# A helical minibinder against a Eubacterium phosphoesterase

The target is a phosphoesterase from Eubacterium, possibly a single domain of the full protein.

Target sequence: MKERGDNMRILVISDSHGQLGNLNEILKEAGKVDRVIHLGDAVGQDEEIREMCGCPVTIVRGNCDFYSKNELVEIVEEENVKIFATHGHRFNVEYSVNDLCNAAREEGCSVALYGHTHVPDVSYCKDVLVMNPGSISRPRQASGRPTYGIVTIGSNGEARADTYSL

Starting binder, 64 residues: QSKRKLSKAEIREKFRKKMKKLRRFYRAVQLHAGDMSKRDLEDSLDSYRNMMKQAREKYRKAMQ

The site is built almost entirely from loops. The target's Val43, Phe66 and Tyr67 offer hydrophobic surface, with Asn63 and Cys64 alongside. His17, Gly18, Gln19 and Gln45 form a more polar stretch, and Arg138 and Arg140 supply positive charge. The binder lays its first helix against the aromatic residues and runs its second past the arginines toward Gly18.

All structures and outcomes here come from computed predictions of the interface, and none is measured. Each mutant changes the binder and is compared with the baseline, the best design up to that point.

## Around the target's Val43 and Tyr67

Met51→Leu ranks far better than the starting design and becomes the baseline. Both side chains reach from the second helix to the target's Gly18, Val43 and Gln45, so the visible gains are nearby. The binder's Ser47 now meets Val43, and its Asn50 rests on Gly18 and hydrogen-bonds to the backbone of target His17. The shorter, less flexible leucine probably lets this stretch of helix settle more closely.

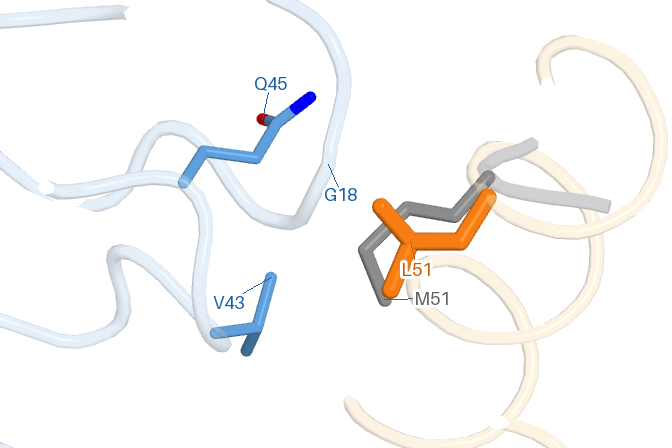
Met51→Leu beside target Gly18, Val43 and Gln45, with the old side chain gray, the new one orange and target residues blue. Here and below, any dashes link polar atoms that lie close in one sampled model; some don't hold up in repeat predictions, and the text doesn't count them.

Arg24→Lys leaves the ranking essentially unchanged and is not kept. On the first helix, arginine only grazes target Tyr67, while lysine lies against it. The charge is conserved, and the closer contact apparently adds little.

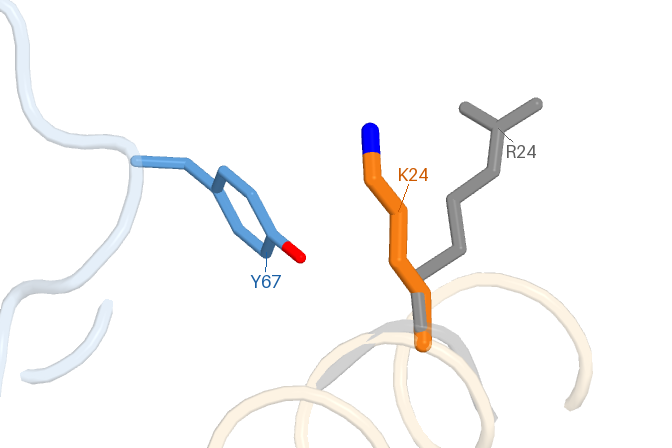
Arg24→Lys next to target Tyr67.

Phe25→Trp is expected to reduce affinity sharply. This first-helix position keeps target Val43 but trades Phe66 for Tyr67. The binder's Asp40 gains a salt bridge to target Arg140, yet its Asp43 and Asn50 lose contacts with His17, and its Ser47 leaves Val43. The larger ring seems to unsettle the second helix.

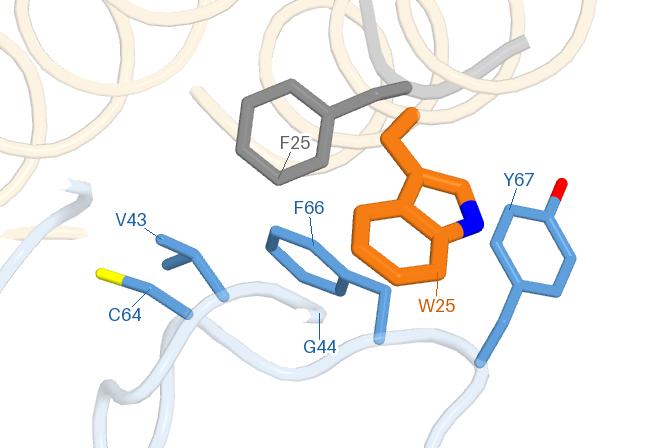
Phe25→Trp among target Val43, Phe66 and Tyr67.

With Gln54→Met, the design ranks about level, and the baseline stands. Glutamine, late in the second helix, hydrogen-bonds to the target's Gln45 and Gly18 backbone, whereas methionine merely brushes them and Glu48. Those bonds look dispensable, perhaps because water can replace them.

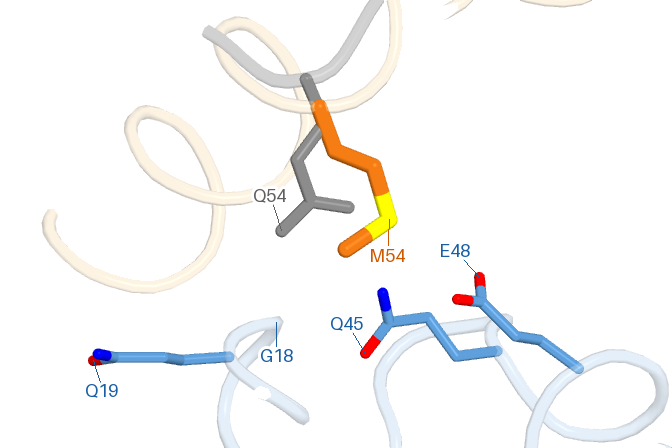
Gln54→Met near target Gly18, Gln45 and Glu48.

## Across the target's Phe66, Gly18 and Arg140

His32→Asn/Leu51→Met ranks far worse. Asparagine preserves the first helix's contact with target Phe66. Methionine loses target Gln45, and the binder's Asn50 gives up His17 and Gly18. Undoing the earlier leucine gain could explain the drop, so Asn32 cannot be judged separately.

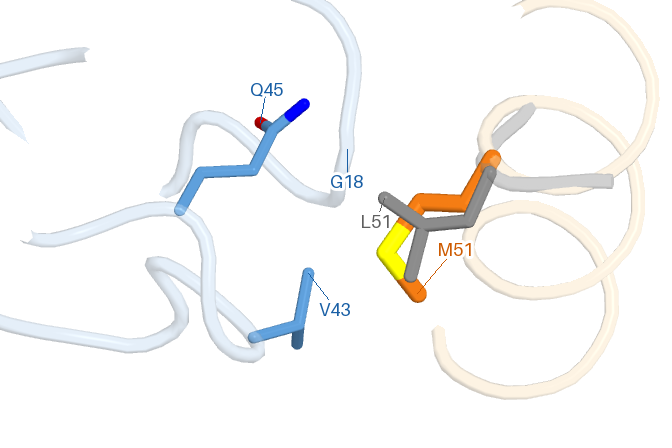
Leu51→Met with target Gly18, Val43 and Gln45.

Arg39→Glu/Leu51→Met also falls far below the baseline. On the second helix, glutamate removes a positive charge beside target Arg140 and hydrogen-bonds to it through its own backbone, which looks attractive. But Met51 again loses Gln45, and the Ser47 and Asn50 contacts that the binder gained with leucine disappear. Any benefit from glutamate is hidden.

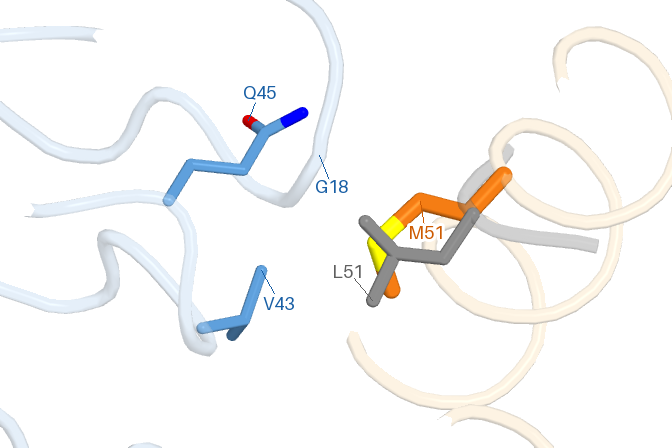
Leu51→Met against target Gly18, Val43 and Gln45.

For Phe25→Ile/Val29→Ala, the prediction is a large loss of affinity. Both smaller side chains still reach target Phe66, but Ile25 exchanges Val43 for Tyr67. The second helix picks up contacts with the target's arginines and Cys64 while losing some at His17 and Gly18. Phenylalanine's ability to span Val43 and Phe66 may be what is missing, though neither mutation is isolated.

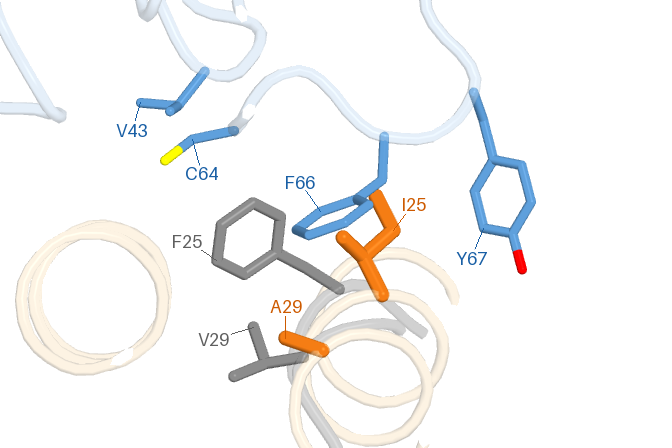
Phe25→Ile/Val29→Ala facing target Val43, Phe66 and Tyr67.

Leu51→Phe ranks far worse. The ring touches the same target residues as leucine, but the binder's Ser47 loses both His17, including a hydrogen bond, and Val43. The extra bulk plausibly props the helix away from the surface.

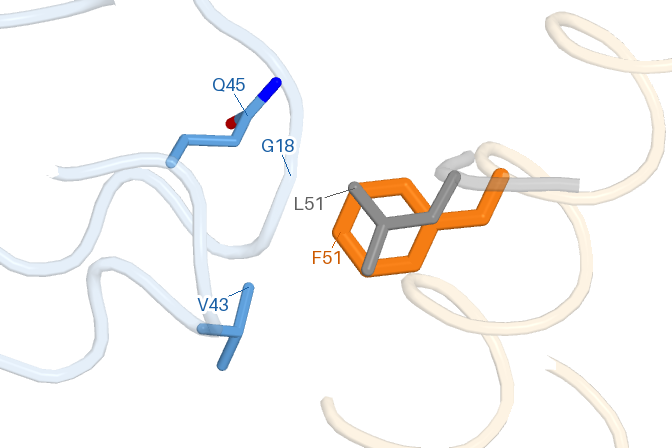
Leu51→Phe beside target Gly18, Val43 and Gln45.

Arg39→Tyr is expected to reduce affinity greatly. Tyrosine stays against target Arg140 without the charge repulsion. Elsewhere, however, the binder's Phe25 shifts from Val43 and Phe66 to Tyr67, and its Asp46 loses packing against Arg138. The local contact does not explain the result, so the cost may lie in those more distant changes.

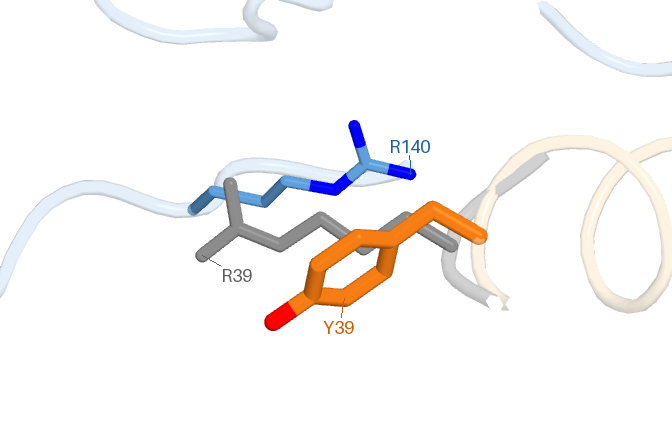
Arg39→Tyr alongside target Arg140.

## Along the target's Asn63 and His17 loops

Asp40→Ser/Gln54→Thr ranks better, and both mutations join Leu51 in the baseline. Ser40, early in the second helix, retains the hydrogen bond to target Asn63 while removing a negative charge near target Glu94. Thr54 gives up glutamine's hydrogen bonds and only skims Gly18. Since losing those bonds was neutral with methionine, relief of repulsion is a reasonable explanation, but the gain belongs to the pair.

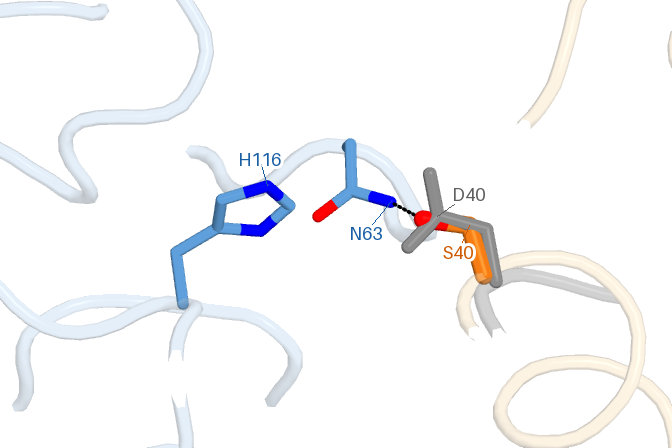
Asp40→Ser near target Asn63 and His116.

Phe25→Tyr/Arg49→Lys makes no appreciable difference to the ranking and is not carried forward. Tyrosine keeps both target Val43 and Phe66 and adds a hydrogen bond to the Cys64 backbone. Position 49, on the second helix, has no lasting target contact in either form. This fits the idea that spanning the hydrophobic patch is what matters at position 25.

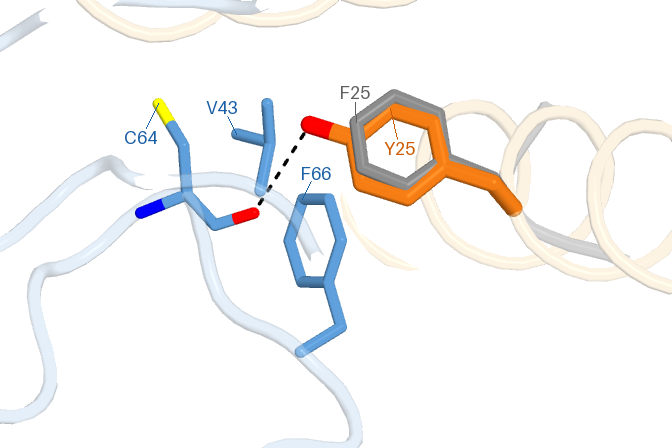
Phe25→Tyr with target Val43, Cys64 and Phe66.

Asp46→Ile/Asn50→Glu ranks worse. In the middle of the second helix, isoleucine still lies against target Arg138 but cannot form aspartate's salt bridge. Glu50 contacts target Gly18 and Gln19 but loses the hydrogen bond to the His17 backbone. The binder's Asp43 also comes near the like-charged target Asp41. Any of these could contribute.

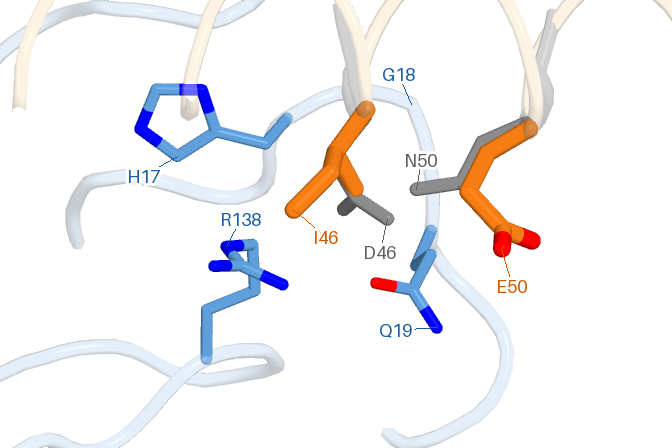
Asp46→Ile/Asn50→Glu with target His17, Gly18, Gln19 and Arg138.

Ser40→Pro/Asn50→Ala brings a steep fall in predicted affinity. Proline loses the hydrogen bond to target Asn63 and makes only glancing contact there. Alanine sits against Gly18 and Gln19 without bonding to His17. The second helix thus loses polar attachments at two separate points, and proline may also strain its backbone.

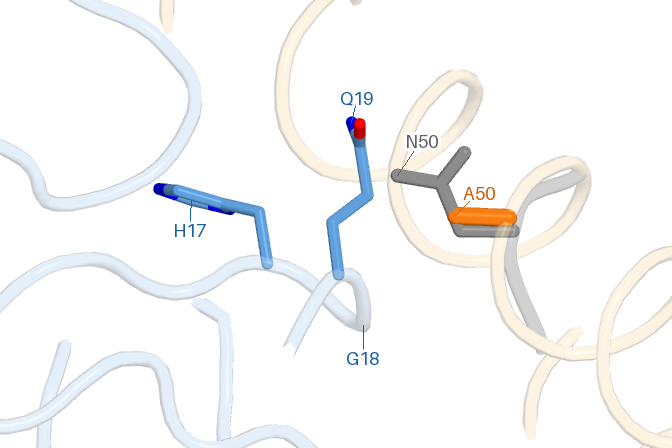
Asn50→Ala beside target His17, Gly18 and Gln19.

## The second helix's binding face and its first-helix neighbours

Asp43→Asn/Leu51→Ser ranks far worse. In the baseline, the binder's Asp43 rests on target His17 and forms salt bridges with Arg138 and Arg140. This mutant removes that charge along with leucine's hydrophobic bulk, either of which might be costly. It cannot be placed reliably on the target, so its new contacts are unknown.

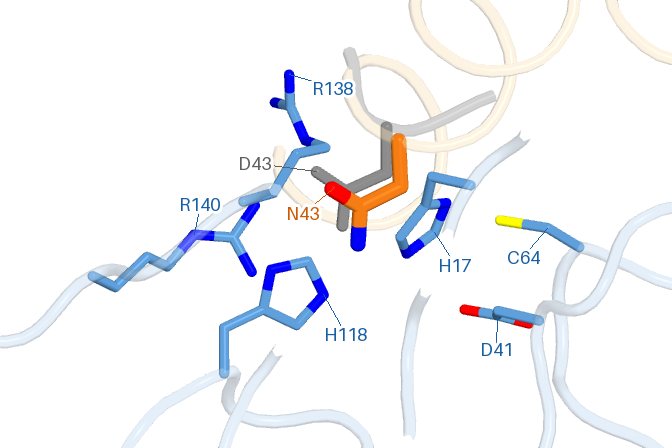
Asp43→Asn, laid onto the earlier design's pose, with target His17, Asp41, Arg138 and Arg140.

Arg24→Gln/Leu51→Val is expected to reduce affinity substantially. Position 24 remains at the fringe of target Tyr67, while valine keeps Gln45 but loses Gly18 and Val43. Target Glu48 also switches its salt bridge from the binder's Lys58 to Lys18. Valine's short reach seems the likelier problem, although it is not tested alone.

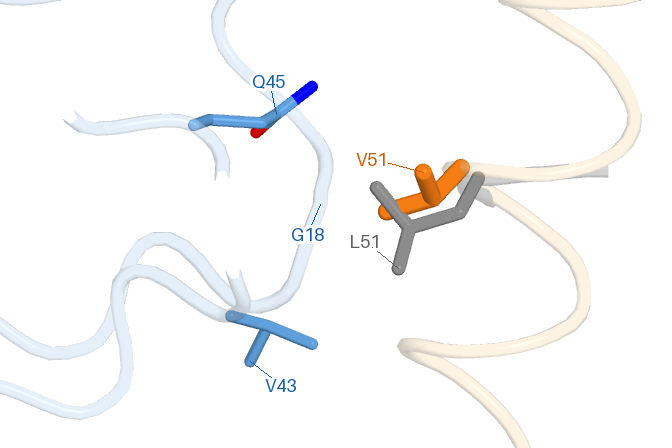
Leu51→Val near target Gly18, Val43 and Gln45.

Ala28→Met/Ser40→Tyr lands far below the baseline. Tyr40 hydrogen-bonds to the backbone of target Asn63 and spreads over Asn63, Cys64 and Phe66. On the first helix, however, Met28 scarcely reaches Tyr67, where alanine sat against both target rings. The binder's Phe25 and His32 lose Phe66, and Phe25 moves from Val43 to Tyr67. The added bulk appears to displace the first helix, and a new Phe66 contact from the binder's Tyr48 does not compensate.

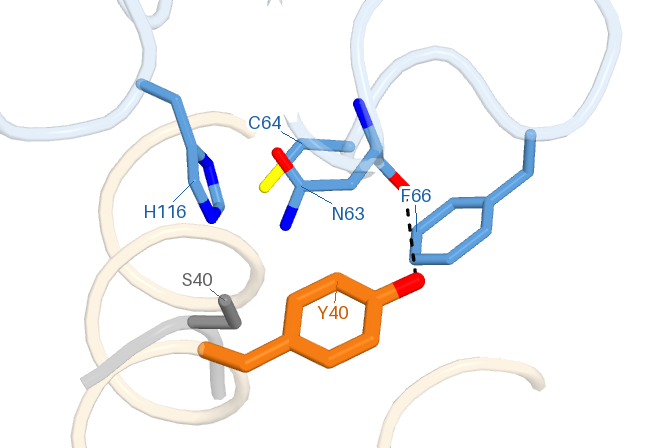
Ser40→Tyr among target Asn63, Cys64, Phe66 and His116.

Asp43→Ser/Asn50→Gln ranks far worse. Serine lacks the charge that paired with the target's arginines, and glutamine lengthens the side chain that bonded to the His17 backbone. The modelled placement is too uncertain to assign new contacts. Both mutants lacking Asp43 share that problem, which suggests an anchoring role, though each carries a second mutation.

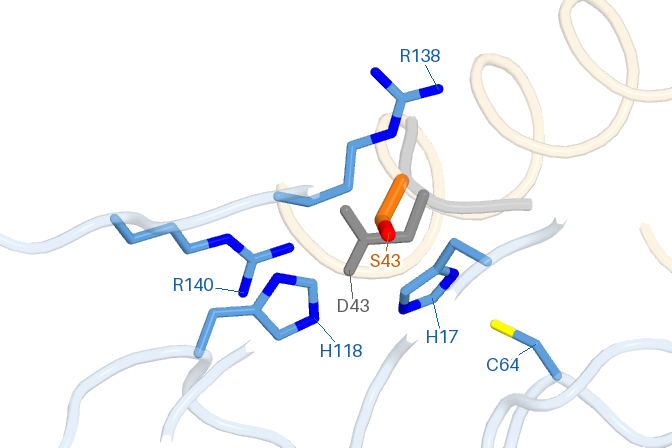
Asp43→Ser with target His17, His118, Arg138 and Arg140.

## The interface as a whole

The best design is Asp40→Ser/Met51→Leu/Gln54→Thr. It ranks far better than the start, and its interface is predicted with confidence.

Final sequence: QSKRKLSKAEIREKFRKKMKKLRRFYRAVQLHAGDMSKRSLEDSLDSYRNLMKTAREKYRKAMQ

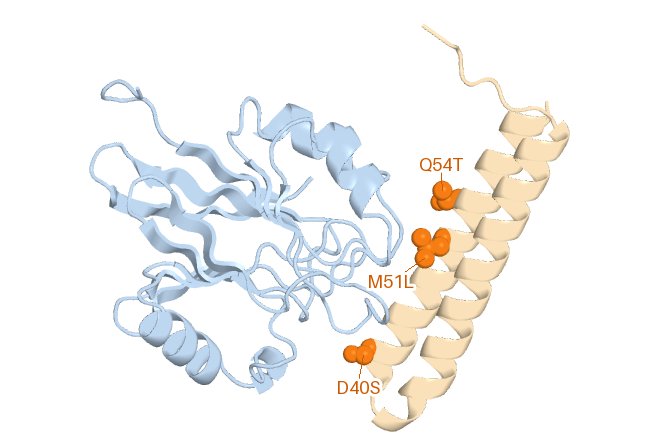
The whole final complex, with the target pale blue, the binder pale orange and the side chains that differ from the start as orange spheres.

On the binder's first helix, the predictions favor a phenylalanine-sized ring at position 25 spanning target Val43 and Phe66. Tyrosine is tolerated, whereas tryptophan is strongly disfavored. The binder's Ala28, Val29, His32 and loop residue Met36 complete the cover over Phe66.

On the second helix, the clearest preference is leucine at 51, against target Gly18, Val43 and Gln45. Methionine and phenylalanine rank far worse, as do double mutants carrying valine or serine. The favored design presents Asp43 and Asp46 to the target's arginines, and Ser47 and Asn50 as short hydrogen-bonding partners for His17. A small, neutral serine at 40 appears to suit target Asn63. These polar preferences rest on double mutants, and Ser47 itself is never varied. Binder positions 24, 49 and 54 look more forgiving.

The predictions argue against removing the acidic pair, crowding positions 28 and 40 together, or replacing Arg39 with tyrosine merely to relieve a like charge. They favor side chains that let both helices stay seated at once, the first on Phe66 and the second along the His17 loop.